# Sequence edits in a minibinder against a MarR family regulator

The target is a MarR family transcriptional regulator from Streptomyces.

Target sequence: MDERARASVHGWVLAADVLAMKQQVRRLADRGLVEIAGREDRAELSAWEGTVVLWAARLSPAGHDLLLYARTRPRPGTAVDEPDAGRRLVKLLPSQMAALRLFLGLAGRLRVPVAAGLAEQARTARSDRGARRWLLYLTPEQMESVAYGFWLHRMTGSAMEANHFARDYGITHHPAPHRAPPASRQTSPREQP

Starting binder sequence: MSRAEDRYLNIVTFLEEKIKETREKIAEAEANGGDEDEIFDLKQYLFTLLKFFSGYKRAYRRQ

The predicted pose of the binder on its target:
Amino acid sequence: MDERARASVHGWVLAADVLAMKQQVRRLADRGLVEIAGREDRAELSAWEGTVVLWAARLSPAGHDLLLYARTRPRPGTAVDEPDAGRRLVKLLPSQMAALRLFLGLAGRLRVPVAAGLAEQARTARSDRGARRWLLYLTPEQMESVAYGFWLHRMTGSAMEANHFARDYGITHHPAPHRAPPASRQTSPREQP
Amino acid sequence: MSRAEDRYLNIVTFLEEKIKETREKIAEAEANGGDEDEIFDLKQYLFTLLKFFSGYKRAYRRQ
Repeated sequence: MDERARASVHGWVLAADVLAMKQQVRRLADRGLVEIAGREDRAELSAWEGTVVLWAARLSPAGHDLLLYARTRPRPGTAVDEPDAGRRLVKLLPSQMAALRLFLGLAGRLRVPVAAGLAEQARTARSDRGARRWLLYLTPEQMESVAYGFWLHRMTGSAMEANHFARDYGITHHPAPHRAPPASRQTSPREQP
Repeated sequence: MSRAEDRYLNIVTFLEEKIKETREKIAEAEANGGDEDEIFDLKQYLFTLLKFFSGYKRAYRRQ
């Protein structure tokens, strides 16, 4: 039985099937693209497999979305998110608005949900004529969703949209490290199923 | 048809429809003396769609 058949049943790739790629899987997990199975997931997988599962991984929702955009590797973001109590005026360049429109057009095919109301804001946005800017009034959640779309857009070979957004608004999508501790670092014999 | 082929065709169909729609909007705006800033924005979107479409087809062919 190959790893692809098992993955189609429970969605995880097991250590026996990815040993040679362990370093690459770890790097992807650090970039938020892969999830590494935590203790609870490994216990369930061990019961399902009928043997002890010491390590497993799968694509995160962001990893799946990135493959849809499937190009070069994204660069990690470095900007600090700013908390915001309400809507901010956000001015987008024409290239940023184009990237946002593509992101919203693909929304039904992405696994990470687009922030509520963002499509409406983009559809009703007004143009600031002489400045060639689009004017949107975005909540913090909507701004984070925009940053995510621009982060995905880096896969097309264009980082300008994300970089300008980070410069102007201090918001960059940071691919969060996998939430669960890395399974290979925290294995405990007493906690195996 | 495999599920991977179904997903590919779904996305390609979406992109082809949006490219066609955007080209038609540009042509209509140019023919009717439309706003130059609107035409510029439509062309930016068209460029973005075309770039993504080309990359998406290339990535699929490598599988």

All structures and binding effects described here are computed predictions, and none is an experimental measurement.

## 1. Design F52->K

Binding to the target under F52->K is predicted to be severely impaired. In the starting binder, F52 on helix 2 rests against target Y69, L102 and L106. The lysine variant cannot be placed reliably on the target, so its contacts are unknown. A charged side chain is probably a poor substitute for an aromatic ring on this hydrophobic patch. The starting binder remains the parent sequence.

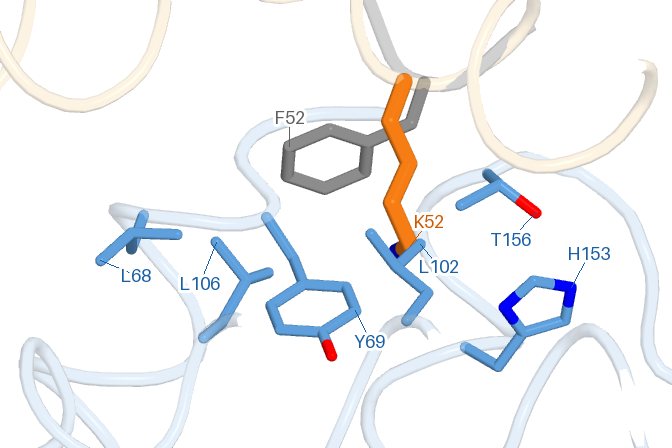
F52->K is overlaid on the parent's pose, with the old side chain in gray, the new one in orange and target residues, including Y69, L102 and L106, in blue. Here and below, any dashes link polar atoms that lie close in one sampled model; only those that persist from model to model count as bonds in the text.

## 2. Design F14->W

F14->W appears beneficial to predicted binding. Binder F14, on helix 1, lies against target G105, L106 and R109. Tryptophan keeps these contacts and also reaches target L102. Because glycine has no side chain, the surface at target G105 plausibly leaves room for the larger ring to cover more of the neighboring leucines. The edit enters the parent sequence.

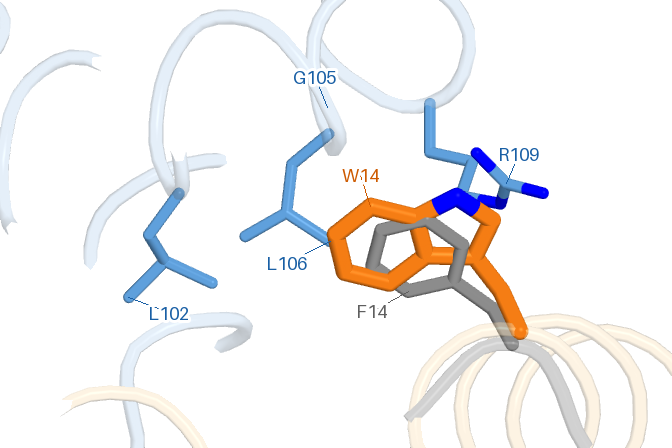
F14->W is shown with target L102, G105, L106 and R109.

## 3. Design D37->W

The D37->W variant, set against the parent sequence, is predicted to be a stronger binder of the target. Binder D37, on helix 2, forms a salt bridge with target R132. Tryptophan instead nestles among target P94, S127, R129, R132 and W134 and makes a hydrogen bond to S127. Nearby, binder D41 gains a salt bridge with target R101, while binder F40 loses contact with target R132.

An indole ring can lie against proline, aromatic rings and the long side chains of arginine, and this broad contact seems to outweigh the lost charge pair. The edit is carried forward alongside F14->W.

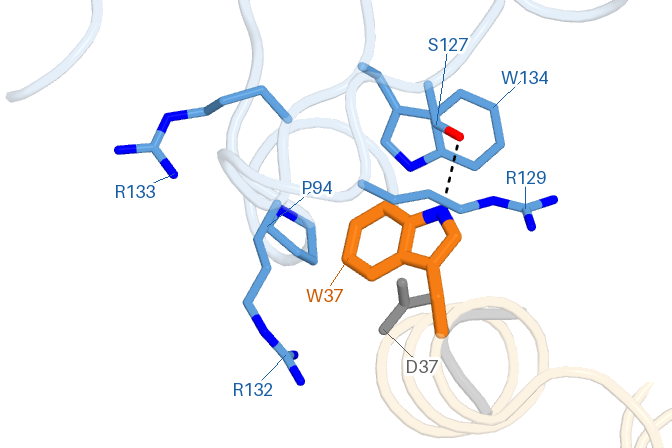
D37->W is shown among target P94, S127, R129, R132 and W134.

## 4. Design R7->G/T48->S/F52->Q

For the R7->G/T48->S/F52->Q variant, the computed strength of binding shrinks sharply. Glycine removes a like-charge encounter between binder R7 and target R111, but makes no lasting contact and may destabilize helix 1. On helix 2, binder T48 sits against target A98 and L102, which the smaller serine only grazes. Binder F52 contacts target L68, Y69, T72, L102 and L106, whereas glutamine retains just Y69 and L102, with a hydrogen bond to the Y69 backbone.

Elsewhere, binder W37 loses its contact with target P94 and its hydrogen bond to S127. Binder K51 gains contact with target T156, and binder Y56 bonds to the backbone of target L68. Reduced hydrophobic coverage is a likely cause of the decline, consistent with F52->K, although the edits are not tested separately. None is kept.

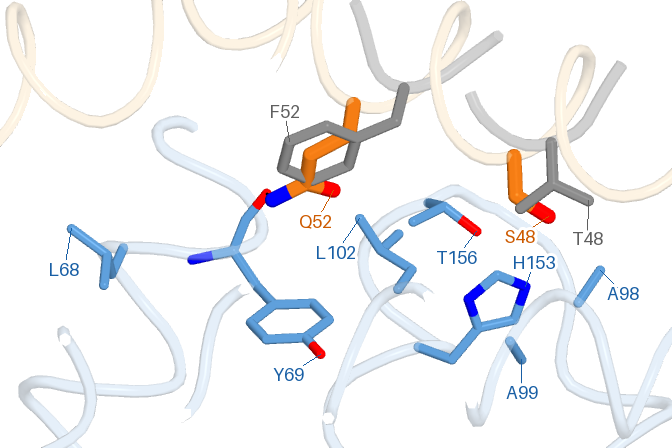
T48->S/F52->Q is shown near target L68, Y69, A98, L102 and L106.

## 5. Design I11->F/Q44->L/Y60->F

Modelled binding under I11->F/Q44->L/Y60->F is greatly impaired. On binder helix 1, F11 keeps the isoleucine's contacts with target L68 and R109 and adds L106. On helix 2, L44 extends the glutamine's contact with target P94 to S95 and A98. Binder F60 gives up the tyrosine's faint contact with target R71.

Binder Y45 also trades target A98 for L102, and binder W14 loses its contact with that leucine. The new side chains may disturb the fit of their neighbors, but the contacts do not clearly explain so large a loss or single out an edit. The parent sequence is unchanged.

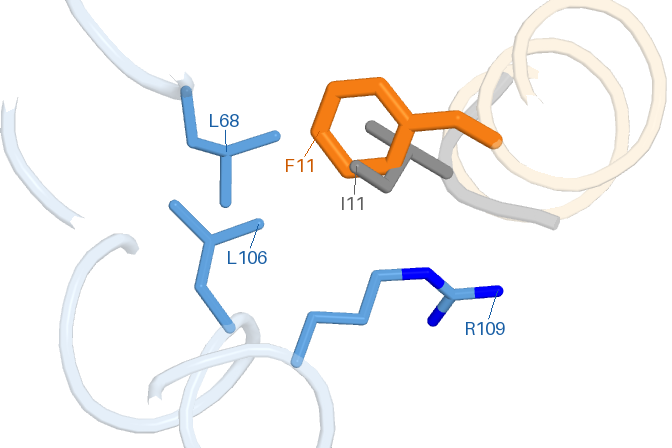
I11->F is shown beside target L68, L106 and R109.

## 6. Design A4->T

A4->T appears detrimental to predicted binding. Neither residue at this position, early in binder helix 1, contacts the target consistently. The variant gains a hydrogen bond from binder Y56 to the backbone of target L68, which does not explain the decline. Threonine's lower helix propensity is one possible cause. Alanine is retained.

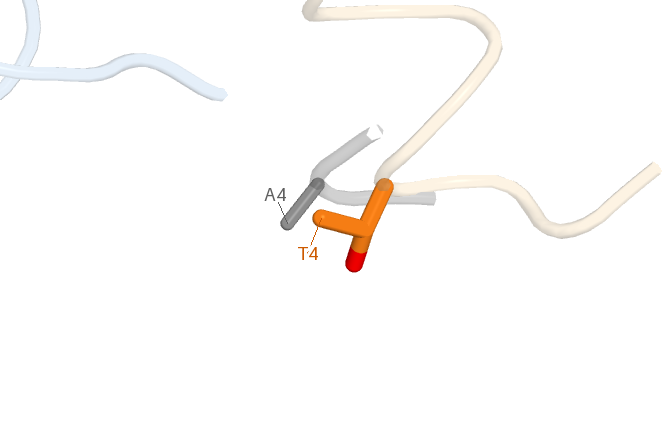
A4->T is shown with no target residue near enough to draw.

## 7. Design I11->H/W37->F/F40->I

Compared with the parent sequence, the I11->H/W37->F/F40->I variant is expected to be a much weaker binder. Binder H11 keeps the contact with target R109 but loses L68, and binder N10 no longer hydrogen bonds to target R109. Binder F37 still meets target P94, S127, R132 and W134, but loses R129 and lacks the ring NH needed to bond to S127. Binder I40 only skims target P94, against which the phenylalanine rests.

Although binder Q44 gains contact with target S95, the fit appears to loosen along both helices. The share due to each edit is unknown, and all are discarded.

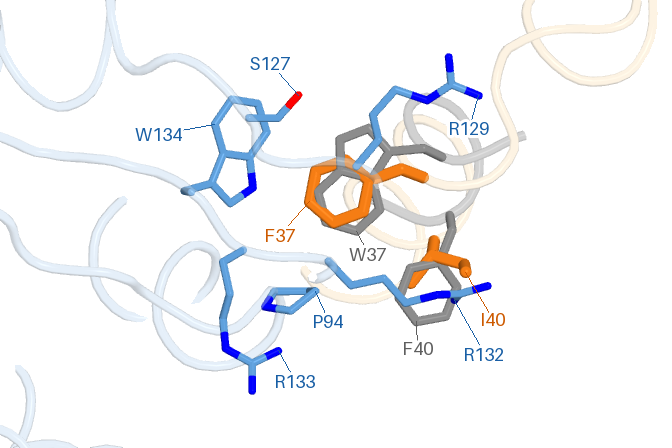
W37->F/F40->I is shown with target P94, S127, R129, R132 and W134.

## 8. Design A59->I

For the A59->I variant, the predicted strength of binding shrinks. Alanine and isoleucine both contact target R71 from near the end of binder helix 2, so the added bulk finds no new partner. The contacts leave the loss unexplained, though a beta-branched side chain may fit this helical site less well. The edit is not adopted.

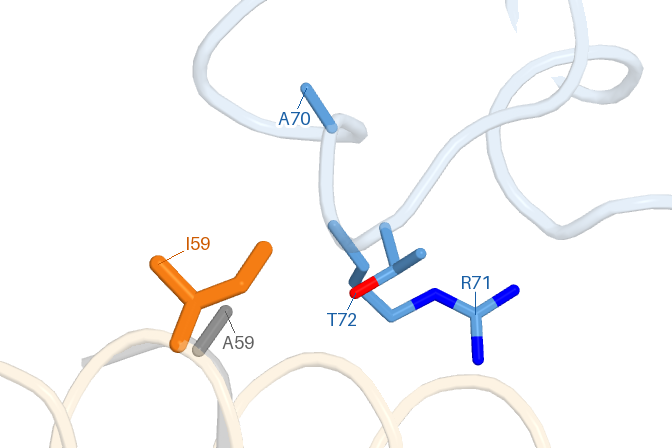
A59->I is shown next to target A70, R71 and T72.

## 9. Design D41->S/Y45->F/Y60->S

Binding under D41->S/Y45->F/Y60->S is computed to be impaired. All of these edits lie on binder helix 2. Binder D41 forms a salt bridge with target R101 and a hydrogen bond to W134, and the shorter serine loses both while still touching W134. Binder F45 preserves the tyrosine's contacts with target A98 and R101, and binder position 60 stays in marginal contact with target R71. Binder Q44 loses its contact with target P94.

The missing polar interactions at binder position 41 are a plausible cause, but this design does not isolate them. The parent sequence stands.

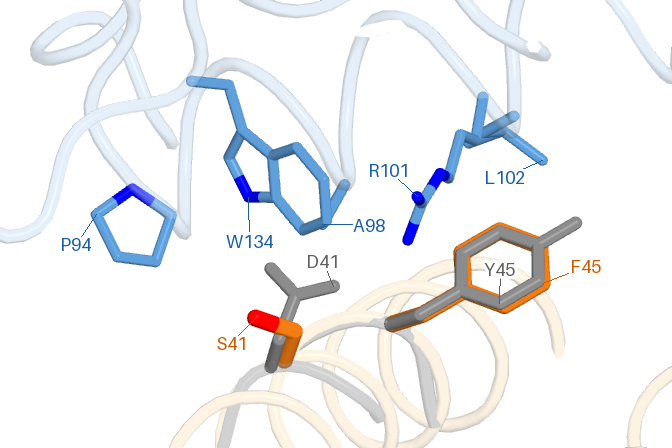
D41->S/Y45->F is shown near target A98, R101 and W134.

## 10. Design L15->F

L15->F appears detrimental to modelled binding. Binder L15, on helix 1, only brushes target L102, while phenylalanine settles against both L102 and L106. At the same time, binder W37 loses its hydrogen bond to target S127. The larger ring may improve local contact at the expense of the fit farther along the interface. Leucine stays.

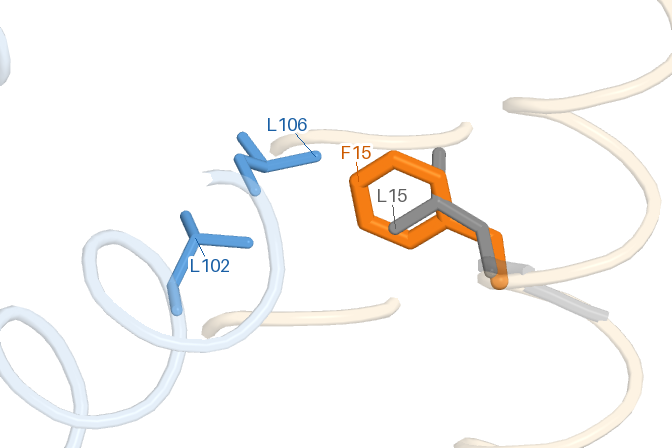
L15->F is shown with target L102 and L106.

## 11. Design D41->N/L49->A/K51->T

The D41->N/L49->A/K51->T variant is predicted to bind the target more strongly than the parent sequence. On binder helix 2, N41 gives up the salt bridge with target R101 but, unlike serine in design 9, keeps both the contact and the hydrogen bond with target W134. Binder A49, like the leucine before it, has only slight contact with target L102. Binder K51 skims target T156, G157 and S158, and threonine skims T156 alone.

The binder also shifts on the target. Binder N10, I11 and L15 gain packing contacts with target R109, L110 and L106, respectively, while binder I11 leaves target L68 and binder F52 leaves target Y69. Smaller side chains at binder positions 49 and 51 may allow this reseating, though no single edit can be credited. All three join the parent sequence.

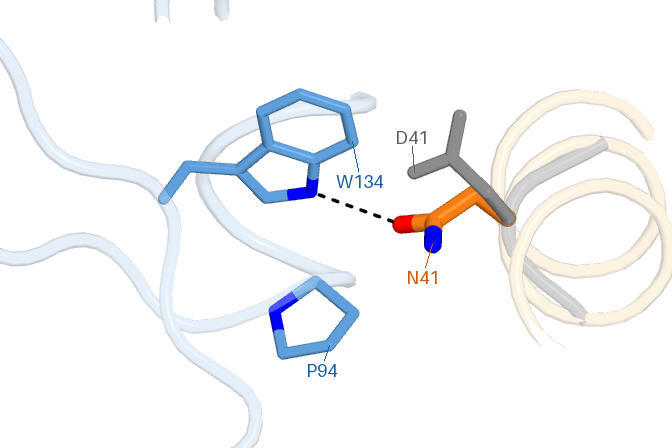
D41->N is shown with target P94 and W134, with the previous binder overlaid on the new pose.

## 12. Design Q44->E

For the Q44->E variant, the predicted strength of binding persists at about the same level. Glutamine and glutamate both lie against target P94 from binder helix 2. They are similar in shape, and the added charge forms no salt bridge, which may explain why little changes. The parent sequence keeps glutamine.

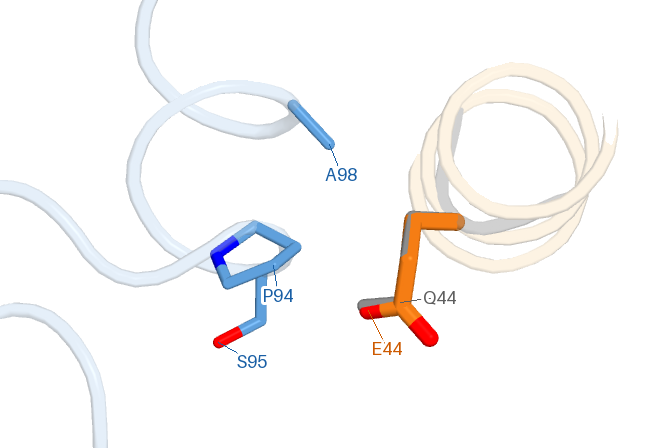
Q44->E is shown near target P94, S95 and A98, with the parent overlaid on the variant's pose.

## 13. Design F52->L

Binding to the target under F52->L is predicted to be impaired. In the parent sequence, binder F52 now contacts target L102, L106 and T156. Leucine keeps only L102 of these and picks up target T72.

The binder shifts, and its N10, I11 and L15 lose the contacts gained in design 11. Binder I11 returns to target L68, whose backbone also accepts a hydrogen bond from binder Y56. Together with the lysine and glutamine variants, this suggests that the site favors the size and flat shape of an aromatic ring as well as its hydrophobicity. Phenylalanine is retained.

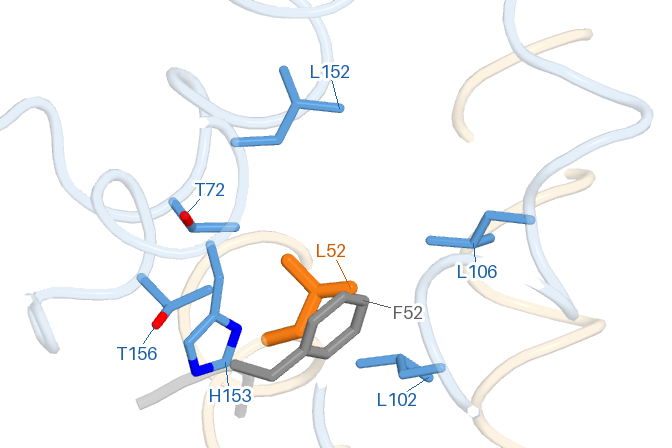
F52->L is shown among target T72, L102, L106 and T156.

## 14. Design N10->Y

N10->Y appears detrimental to computed binding. Binder N10, on helix 1, both touches target R109 and hydrogen bonds to it, whereas tyrosine only touches it. The binder moves, so that its I11, W14 and L15 lose target L110, R109 and L106, respectively, and its F52 gains target L68 and Y69. The compact amide probably helps hold helix 1 in a position that the bulky ring cannot maintain. The edit is not carried forward.

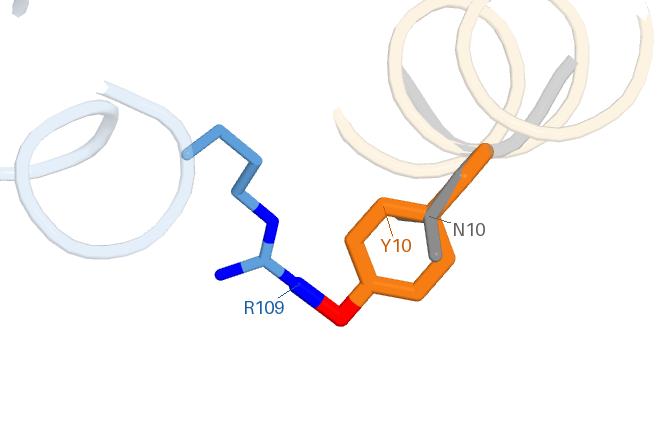
N10->Y is shown beside target R109, with the parent overlaid on the variant's pose.

## 15. Design Q44->K/Y56->E/R62->I

The Q44->K/Y56->E/R62->I variant, set against the parent sequence, is modelled as a far weaker binder. On binder helix 2, the contact between Q44 and target P94 gives way to a lysine that merely grazes target P94 and A98. Binder Y56 lightly touches target L110, while glutamate lies loosely by target L66 and L67. Binder R62 has no persistent partner, but isoleucine meets target L28. The whole binder shifts, bringing its R7 against target R111.

Charges placed beside nonpolar residues, and the meeting of two arginines, could contribute to the loss, although the effects of the edits cannot be separated. None is adopted.

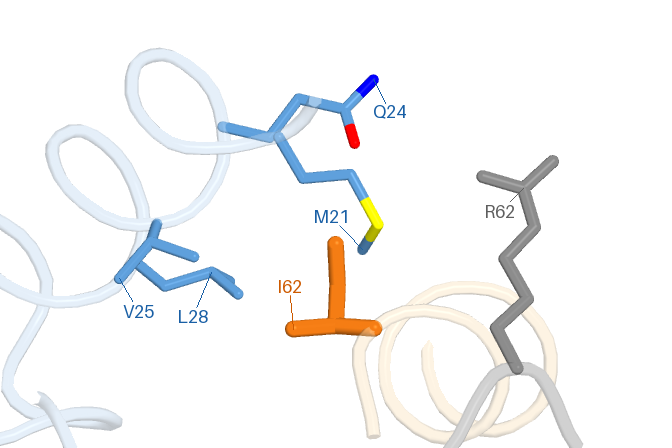
R62->I is shown near target M21, Q24, V25 and L28, with the parent overlaid on the variant's pose.

## Final design and target preferences

The best sequence overall is that of design 11, which carries F14->W/D37->W/D41->N/L49->A/K51->T. It is predicted to bind far better than the starting binder, and its interface is modelled with confidence.

Final binder sequence: MSRAEDRYLNIVTWLEEKIKETREKIAEAEANGGDEWEIFNLKQYLFTALTFFSGYKRAYRRQ

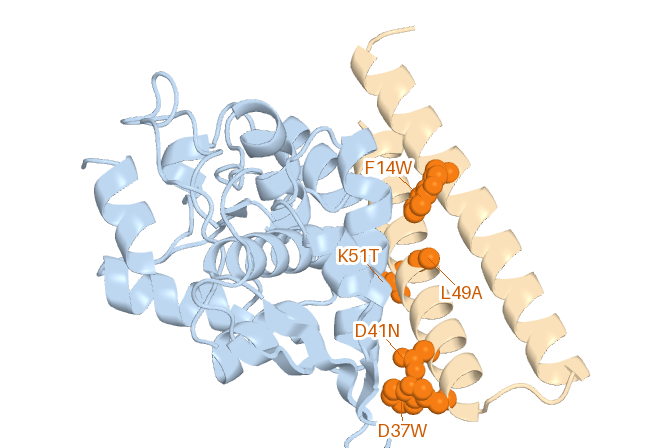
The final complex is shown with the target in pale blue, the binder in pale orange and the side chains that differ from the start as orange spheres.

The predictions favor large aromatic side chains at binder positions 14, 37 and 52. W14 covers target L102, G105, L106 and R109, and F52 meets the same leucines and target T156. W37 lies among target P94, R129, R132 and W134 and hydrogen bonds to S127. Each of these preferences is supported by an edit made alone.

Around these anchors, the models favor compact hydrogen-bonding residues, with binder N10 facing target R109 and binder N41 facing target W134. Binder I11 and L15 add aliphatic contacts with target L110 and L106, and binder Y45 and T48 cover target A98 and L102. Binder F40 and Q44 meet target P94, with glutamate tolerated in place of the glutamine, and binder D35 forms a salt bridge from its loop to target R129. Binder N41, A49 and T51 are supported only as a group.

The predictions argue against lysine or leucine at binder position 52, bulky rings at positions 10 and 15, and the beta-branched replacements tried for A4 and A59. Added hydrophobic contact is not sufficient in itself, and it appears to help predicted binding when the aromatic anchors keep their seats and the hydrogen bonds around them remain intact.